The target was a DUF1858 domain-containing protein.

Target sequence: MKVTKDMGILDAVNAYPDSVNVFQAYGMHCFGCMAARFESIEAGAIAHGIDVDALIRSINDALDAVDLTKN

Starting nanobody, numbered sequentially along the chain: QWQLVESGGGLVQAGGSLRLSCTASGFLDDDTKSAWYRQTAGNEREWVAFILAENVTIYAKSVKGRFTISRDNAKNTVYLQMNSLKPEDTAVYYCATGPSSSSRRSYWHWGQGTPVTVSS

The predicted pose of the binder on its target:
Amino acid sequence: MKVTKDMGILDAVNAYPDSVNVFQAYGMHCFGCMAARFESIEAGAIAHGIDVDALIRSINDALDAVDLTKN
Amino acid sequence: QWQLVESGGGLVQAGGSLRLSCTASGFLDDDTKSAWYRQTAGNEREWVAFILAENVTIYAKSVKGRFTISRDNAKNTVYLQMNSLKPEDTAVYYCATGPSSSSRRSYWHWGQGTPVTVSS
Repeated sequence: MKVTKDMGILDAVNAYPDSVNVFQAYGMHCFGCMAARFESIEAGAIAHGIDVDALIRSINDALDAVDLTKN
Repeated sequence: QWQLVESGGGLVQAGGSLRLSCTASGFLDDDTKSAWYRQTAGNEREWVAFILAENVTIYAKSVKGRFTISRDNAKNTVYLQMNSLKPEDTAVYYCATGPSSSSRRSYWHWGQGTPVTVSS
């Protein structure tokens, strides 16, 4: 699992740029704004009414799916 | 044993539409992730669209707004609706599916591919 709920939002998107699409699909935009307000993905997700476990699962599933192209 | 069978590919003129189907022999549910990939000869496989847990959909920039991924769990089928097709969309299209607990590549199942040709 590459991204955890404890990670900073900018740290996660900088380390794993493919995660941006997943955050946006859940309605989380403007990552600089969120990083200024929230210490972690969990905190940002809760504030947006997003299921934290679903968000983390979707991020890691997308990253795994992208990794399949690197055969 | 899981098997995936893609269908719906073929020859179509630019601007046209195709719907690809990927039917699984096992169960699809809301905890199953599914994806479409495509590959042209001599190039790396590229991802096209994902349908993730809770029906979250993600698209490659080159197809966003033109392609739609969907899932019908009652039919064990994942679809890719391809509209406004361009010659650049010509490729063999592959379906893949796996469980959403997804830290392991060995849990992905792949189809054999369905060729799509878009003529100008």

All structures and effects on binding were computed, and none was measured.

## Step 1: Ser102 and Arg105

In the binder's CDR3, Ser102 to Lys was combined with Arg105 to Tyr. Neither original residue touched the target steadily. The calculation strongly disfavored the pair, so the starting design remained the parent, the best design so far. The variant could not be placed reliably on the target, leaving the cause unexplained.

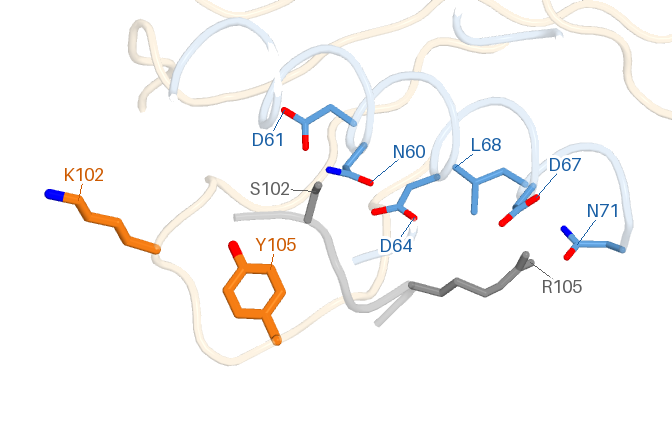
Ser102 to Lys and Arg105 to Tyr overlaid on the parent's pose, with old side chains gray, new ones orange and target residues, including Asp64 and Leu68, blue. Only one of the repeated predictions is pictured each time, with dashes for its possible hydrogen bonds; the text counts only contacts that most of the models share.

## Step 2: Ser100 and Arg105

Ser100 to Asp came with Arg105 to Lys. Ser100 had rested against target Arg57 and hydrogen-bonded to target Asp61, while Arg105 had no steady partner. By the model, this variant was far less likely to bind, and it was dropped. No dependable pose emerged. A carboxylate beside Asp61 may have been repelled, though neither substitution was tested alone.

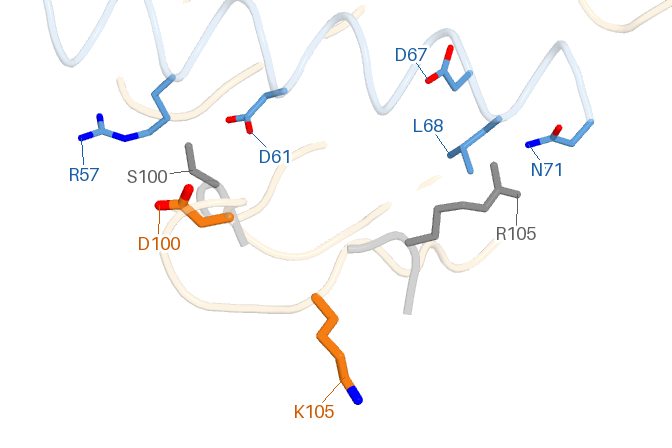
Ser100 to Asp and Arg105 to Lys, with target Arg57, Asp61, Asp67 and Leu68.

## Step 3: Ser103

Ser103 to Arg lengthened a CDR3 residue that had no lasting target contact. It underperformed the parent in silico and was not kept. Its placement was too uncertain to suggest why.

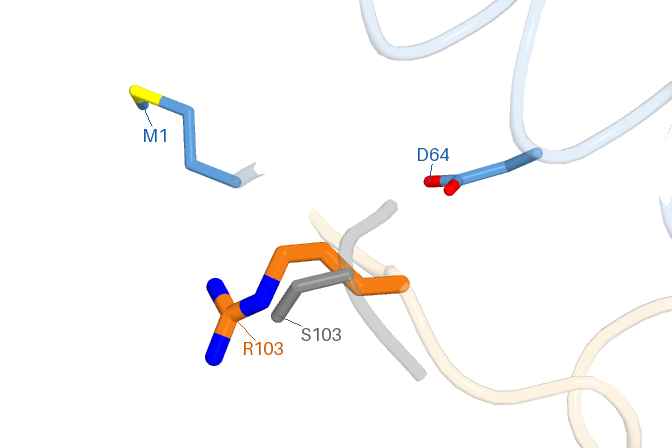
Ser103 to Arg, with target Met1 and Asp64.

## Step 4: Phe50 and Thr57

CDR2 received Phe50 to Leu and Thr57 to Glu. Phe50 had covered target Ala62, Ala65 and Val66, while Thr57 only grazed target Ala25. The calculation had no clear preference, and the parent stayed. Leu50 lost Val66 but kept both alanines, and Glu57 remained peripheral. A smaller hydrophobic side chain apparently sufficed on this patch.

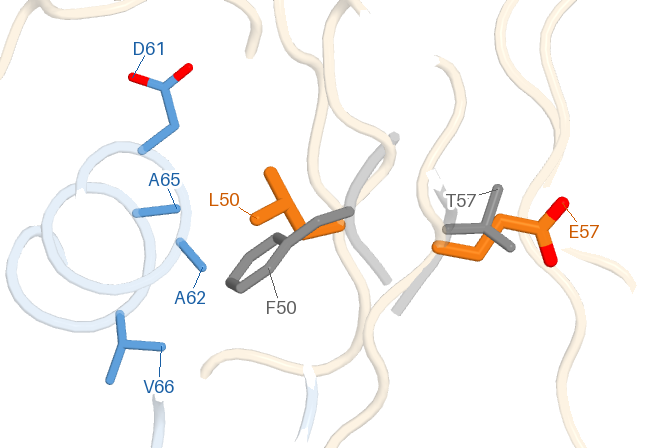
Phe50 to Leu and Thr57 to Glu, with target Ala62, Ala65 and Val66.

## Step 5: Leu52 and Ile58

Leu52 to Asn and Ile58 to Val were made together in CDR2. Leu52 had lain against target Ser58, and binder Ile58 against target Asn21 and Val22. The variant was expected to be a much stronger binder and became the parent.

Asn52 now hydrogen-bonded to target Ser58, and Val58 retained Asn21. Elsewhere, framework Arg45 gained packing and a backbone hydrogen bond with target Thr69, Phe50 traded target Val66 for Asp61, and Ser100 lost its bond to Asp61. An amide plausibly suited the serine hydroxyl better than a hydrocarbon did, but this step could not divide the credit.

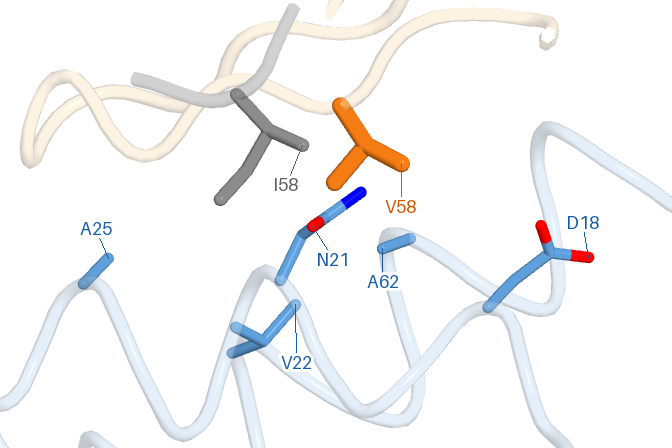
Ile58 to Val, with target Asp18, Asn21 and Val22.

## Step 6: Asn52

Asn52 to Tyr replaced the amide bonded to target Ser58 with a phenol. It was heavily disfavored by the calculation and discarded. With no trustworthy pose to inspect, crowding by the large ring was only a possible explanation.

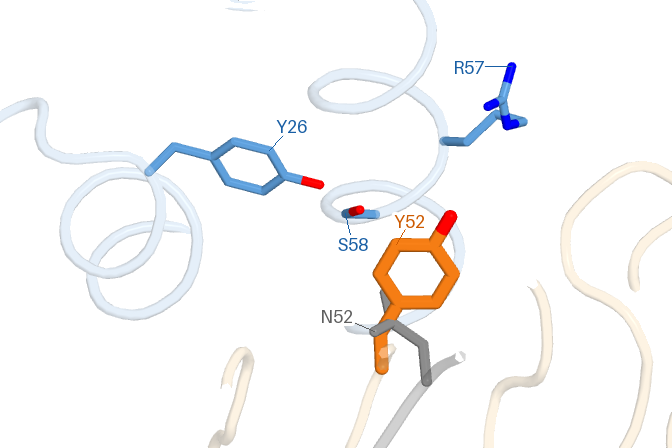
Asn52 to Tyr, with target Tyr26, Arg57 and Ser58.

## Step 7: Ser101

Ser101 to Gly removed the side chain of a CDR3 residue whose backbone hydrogen-bonded to target Asp61. The substitution was expected to enhance affinity and was carried forward. The backbone bond survived, while salt bridges from binder Lys33 to target Asp64 and from binder Glu54 to target Arg57 disappeared. These contacts did not explain the gain, though glycine may have let the loop settle with less strain.

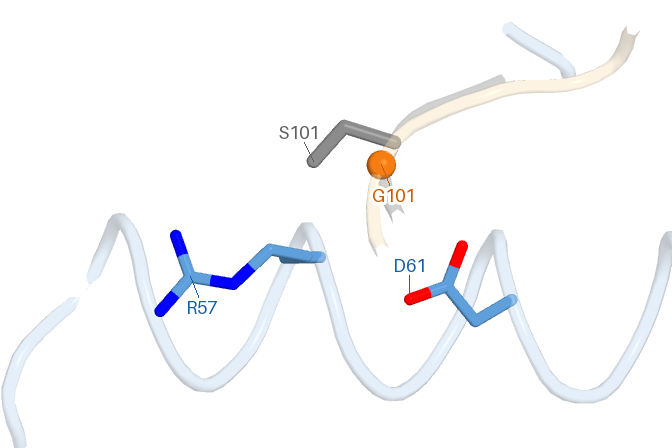
Ser101 to Gly, with target Arg57 and Asp61.

## Step 8: Asn52

Asn52 to Leu put the starting residue back in place of the hydrogen-bond partner of target Ser58. The model rated this variant less likely to bind, so Asn52 stayed. Leu52 touched target Ser58, Asp61 and Ala62, but its side chain could not hydrogen-bond, and binder Arg45 let go of target Thr69. This isolated reversal supported a contribution from Asn52, probably through its polar match to the serine.

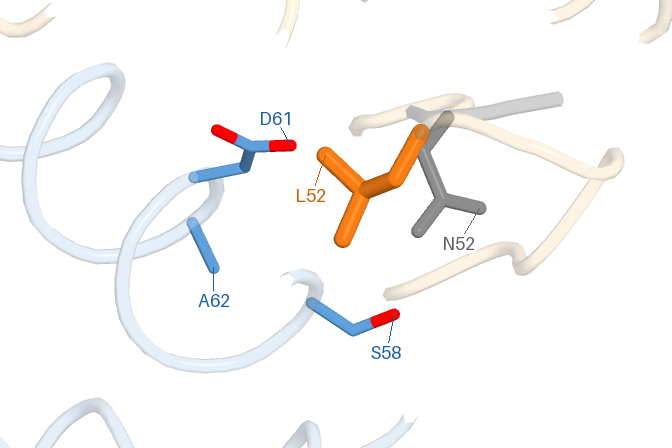
Asn52 to Leu, with target Ser58, Asp61 and Ala62.

## Step 9: Val58 and Arg105

Val58 to Asn was paired with Arg105 to Phe. Val58 had only brushed target Asp18, Asn21, Val22 and Ala62. In this parent, Arg105 lay on target Leu68 and hydrogen-bonded to the backbone of Asp67, Leu68 and Lys70. The pair underperformed by a wide margin in silico and was rejected.

Asn58 bonded to target Asn21 and the Asp18 backbone, but Phe105 kept only the Leu68 packing, and binder Arg45 lost target Thr69. Arginine can donate hydrogen bonds to the exposed carbonyls at a helix end, which phenylalanine cannot. That loss was a plausible cause, though Asn58 may have shared the blame.

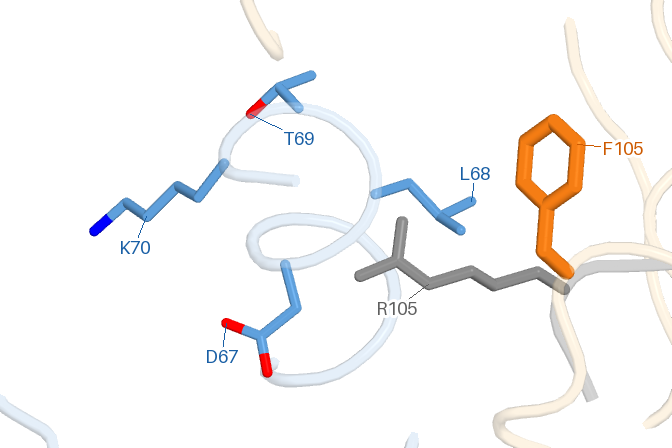
Arg105 to Phe, with target Asp67, Leu68, Thr69 and Lys70.

## Step 10: Ser102

Ser102 to Asn altered a residue in faint contact with target Asp61 and Asp64. Predicted affinity was essentially unchanged, and the parent was retained. Asn102 was just as marginal, which probably explained the tolerance. Binder Lys33 regained its salt bridge to Asp64 without evident benefit.

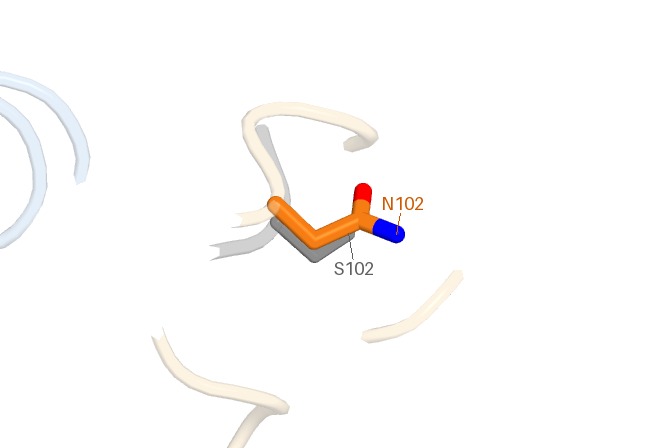
Ser102 to Asn, with no target residue near enough to draw.

## Step 11: Glu54

Glu54 to Ala removed a CDR2 carboxylate that hydrogen-bonded to target Tyr26. By the model, the variant was about as likely to bind as the parent, and it was not adopted. Ala54 had no stable contact, suggesting that the bond had been worth little, as is common where water can take a partner's place.

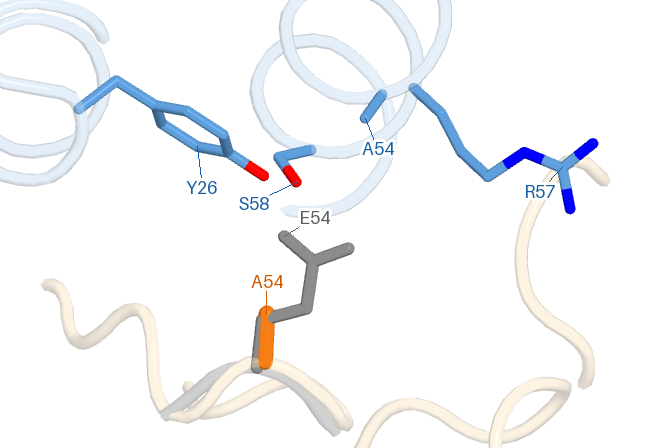
Glu54 to Ala, with target Tyr26, Arg57 and Ser58.

## Step 12: Trp108

Trp108 to Leu shrank a CDR3 side chain that spanned target Ala65 and Leu68. This was expected to reduce affinity sharply, and Trp108 was kept. Leu108 reached only Leu68, and binder Arg105 lost its bonds to the backbone of target Asp67 and Lys70. The broad indole seemed both to cover the hydrophobic helix face and to support nearby contacts.

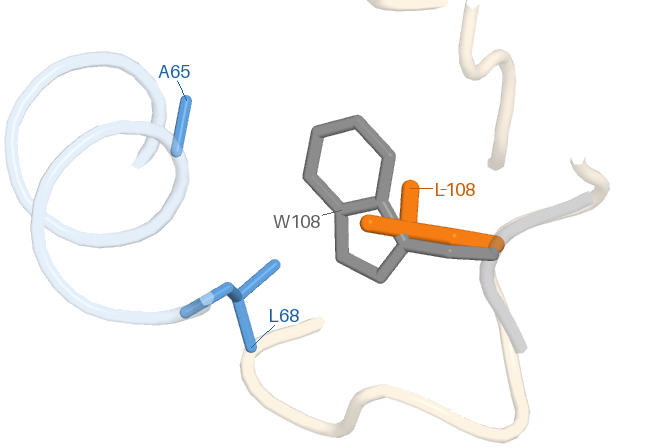
Trp108 to Leu, with target Ala65 and Leu68.

## Step 13: Val58

Val58 to Leu enlarged the binder residue that skimmed target Asp18, Asn21, Val22 and Ala62. The calculation neither favored nor disfavored it, so valine remained. Leu58 settled against Asn21 with no changes elsewhere, suggesting room for more than one size of aliphatic side chain.

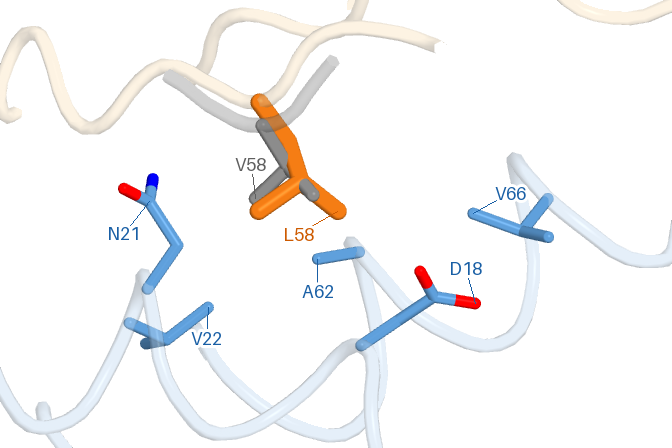
Val58 to Leu, with target Asp18, Asn21, Val22 and Ala62.

## Step 14: Asp29 and Glu54

Asp29 to Ser in CDR1 accompanied Glu54 to Ala. Asp29 had no regular partner, and Glu54 bonded to target Tyr26. The pair matched the parent in silico and was not taken forward. Ser29 stayed unengaged and Ala54 scarcely reached Tyr26, so neither acidic side chain appeared necessary.

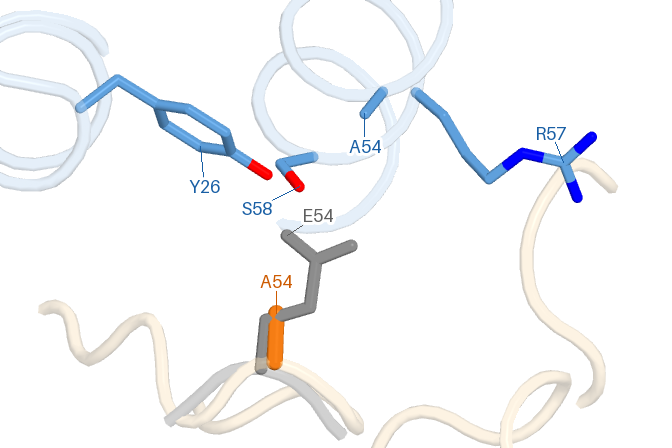
Glu54 to Ala, shown with target Tyr26, Ala54, Arg57 and Ser58.

## Step 15: Phe50

Phe50 to His put a polar ring where the phenyl had rested on target Asp61, Ala62 and Ala65. The variant was expected to be a weaker binder and was set aside. His50 kept those contacts and bonded to the Asp61 backbone, while binder Asn52 also engaged Asp61. However, binder Val56 lost target Ala25, and binder Trp110 lost target Thr69. Since leucine had been tolerated at position 50, the cost of burying a polar group probably outweighed the new bonds.

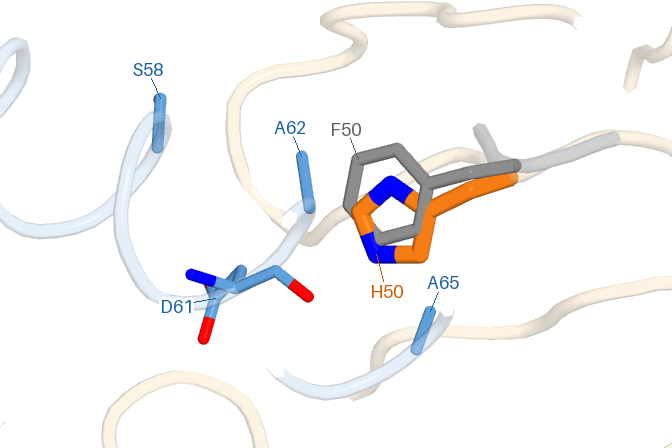
Phe50 to His, with target Asp61, Ala62 and Ala65.

## Step 16: Lys33 and Ser100

Lys33 to Ala and Ser100 to His both altered partners of target Asp61, which formed a salt bridge with the lysine and a hydrogen bond with the serine. The model made the variant much less likely to bind, and the parent stood.

Ala33 had no steady contact. His100 lay against target Arg57 and Asp61 but hydrogen-bonded only to Arg57, and binder Val56 slipped off target Val22 and Ala25. Depriving Asp61 of polar partners was the likely cost, although the share of each substitution was unknown.

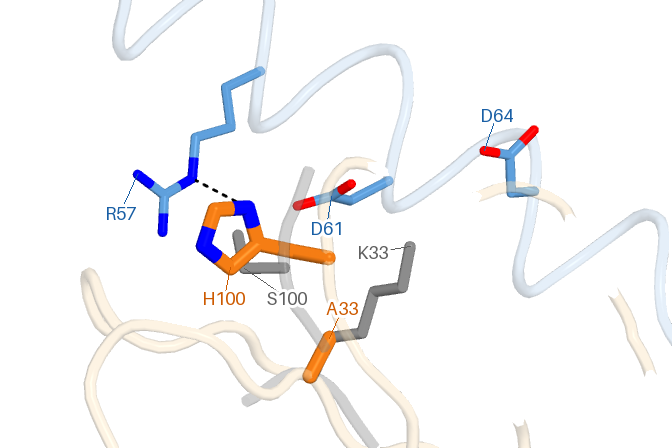
Lys33 to Ala and Ser100 to His, with target Arg57, Asp61 and Asp64.

## Step 17: Asp29 and Ser103

Asp29 to Ser was combined with Ser103 to Arg. Asp29 lacked a steady contact, and Ser103 lightly touched target Asp64. Expected affinity stayed about level, and neither substitution was kept. Ser29 remained free, while Arg103 formed a salt bridge with Asp64 and leaned on target Met1. Repulsion from nearby target Lys2 may have offset these gains. The same arginine had been disfavored in step 3, so its effect seemed to depend on the surrounding sequence.

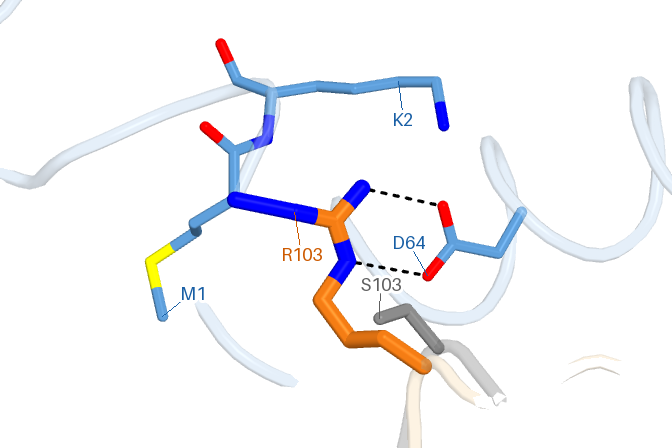
Ser103 to Arg, with target Met1, Lys2 and Asp64.

## Step 18: Trp108

Trp108 to Ile exchanged the indole over target Ala65 and Leu68 for a branched aliphatic group. The calculation disfavored it, and the parent was unchanged. Ile108 held only Leu68, while binder Arg45 and Arg105 lost hydrogen bonds to target Thr69 and Lys70, respectively. Like leucine, isoleucine appeared too small to span the patch.

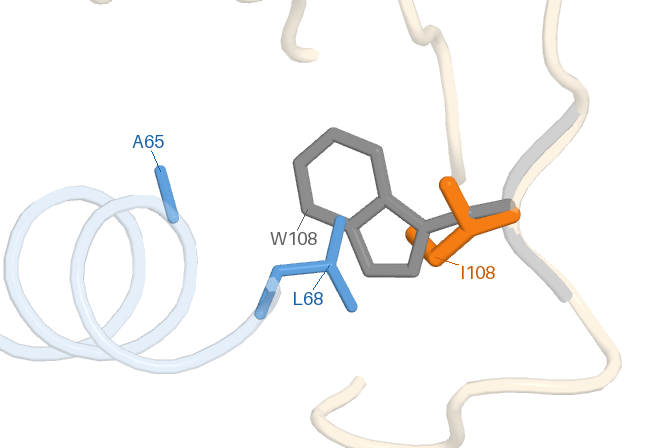
Trp108 to Ile, with target Ala65 and Leu68.

## Step 19: Thr57

Thr57 to Leu changed a CDR2 residue that just reached target Asn21. It performed on a par with the parent in silico and was not retained. Leu57 was equally peripheral, which probably explained why this position accepted both leucine and, earlier, glutamate.

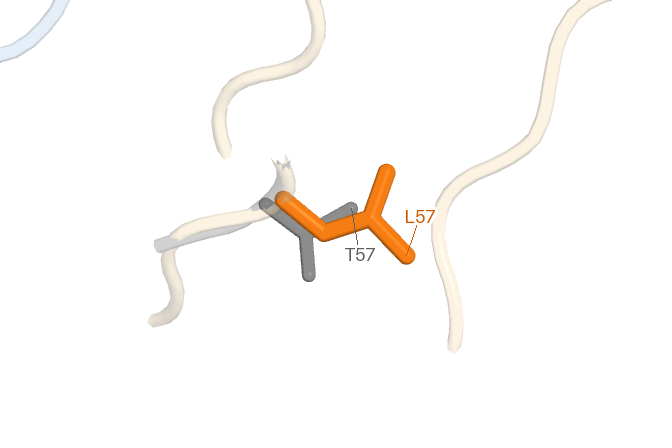
Thr57 to Leu, with no target residue close enough to show.

## The best design

The best design was the parent from step 7, carrying Leu52 to Asn, Ile58 to Val and Ser101 to Gly. It was expected to be a much stronger binder than the starting nanobody, with moderate confidence in its modelled interface.

Final sequence: QWQLVESGGGLVQAGGSLRLSCTASGFLDDDTKSAWYRQTAGNEREWVAFINAENVTVYAKSVKGRFTISRDNAKNTVYLQMNSLKPEDTAVYYCATGPSGSSRRSYWHWGQGTPVTVSS

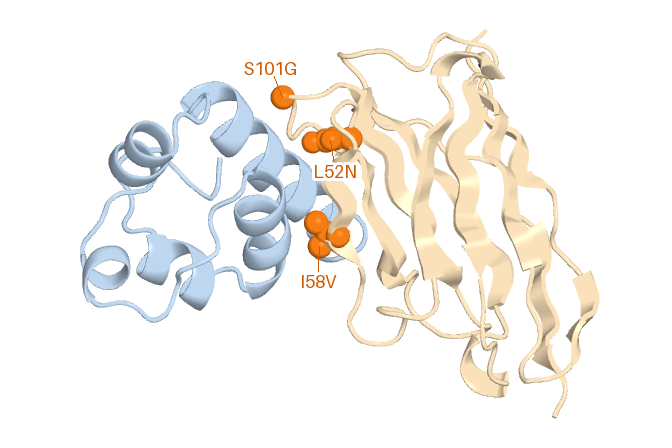
The final complex, with the target pale blue, the binder pale orange and side chains that differ from the start as orange spheres.

## What this target wants from a binder

The predictions favored hydrophobic cover over target Ala62, Ala65, Val66 and Leu68, with a nonpolar residue at binder position 50 and a large aromatic at 108. Framework Tyr37, Trp47 and Trp110 also lined this surface but were never varied.

Around that patch, they favored matched polar partners: Asn52 for target Ser58, Lys33, Ser100 and the Gly101 backbone for target Asp61, and Arg105 for the target backbone at the helix end. Support for Lys33, Ser100 and Arg105 came only from paired substitutions. Binder position 58 accepted valine or leucine, and positions 29, 54 and 57 tolerated what was tried.

The predictions argued against leucine or tyrosine at 52, histidine at 50, smaller aliphatic residues at 108 and, less certainly, an acid at 100. Extra hydrogen bonds or salt bridges alone were no assurance of higher predicted affinity.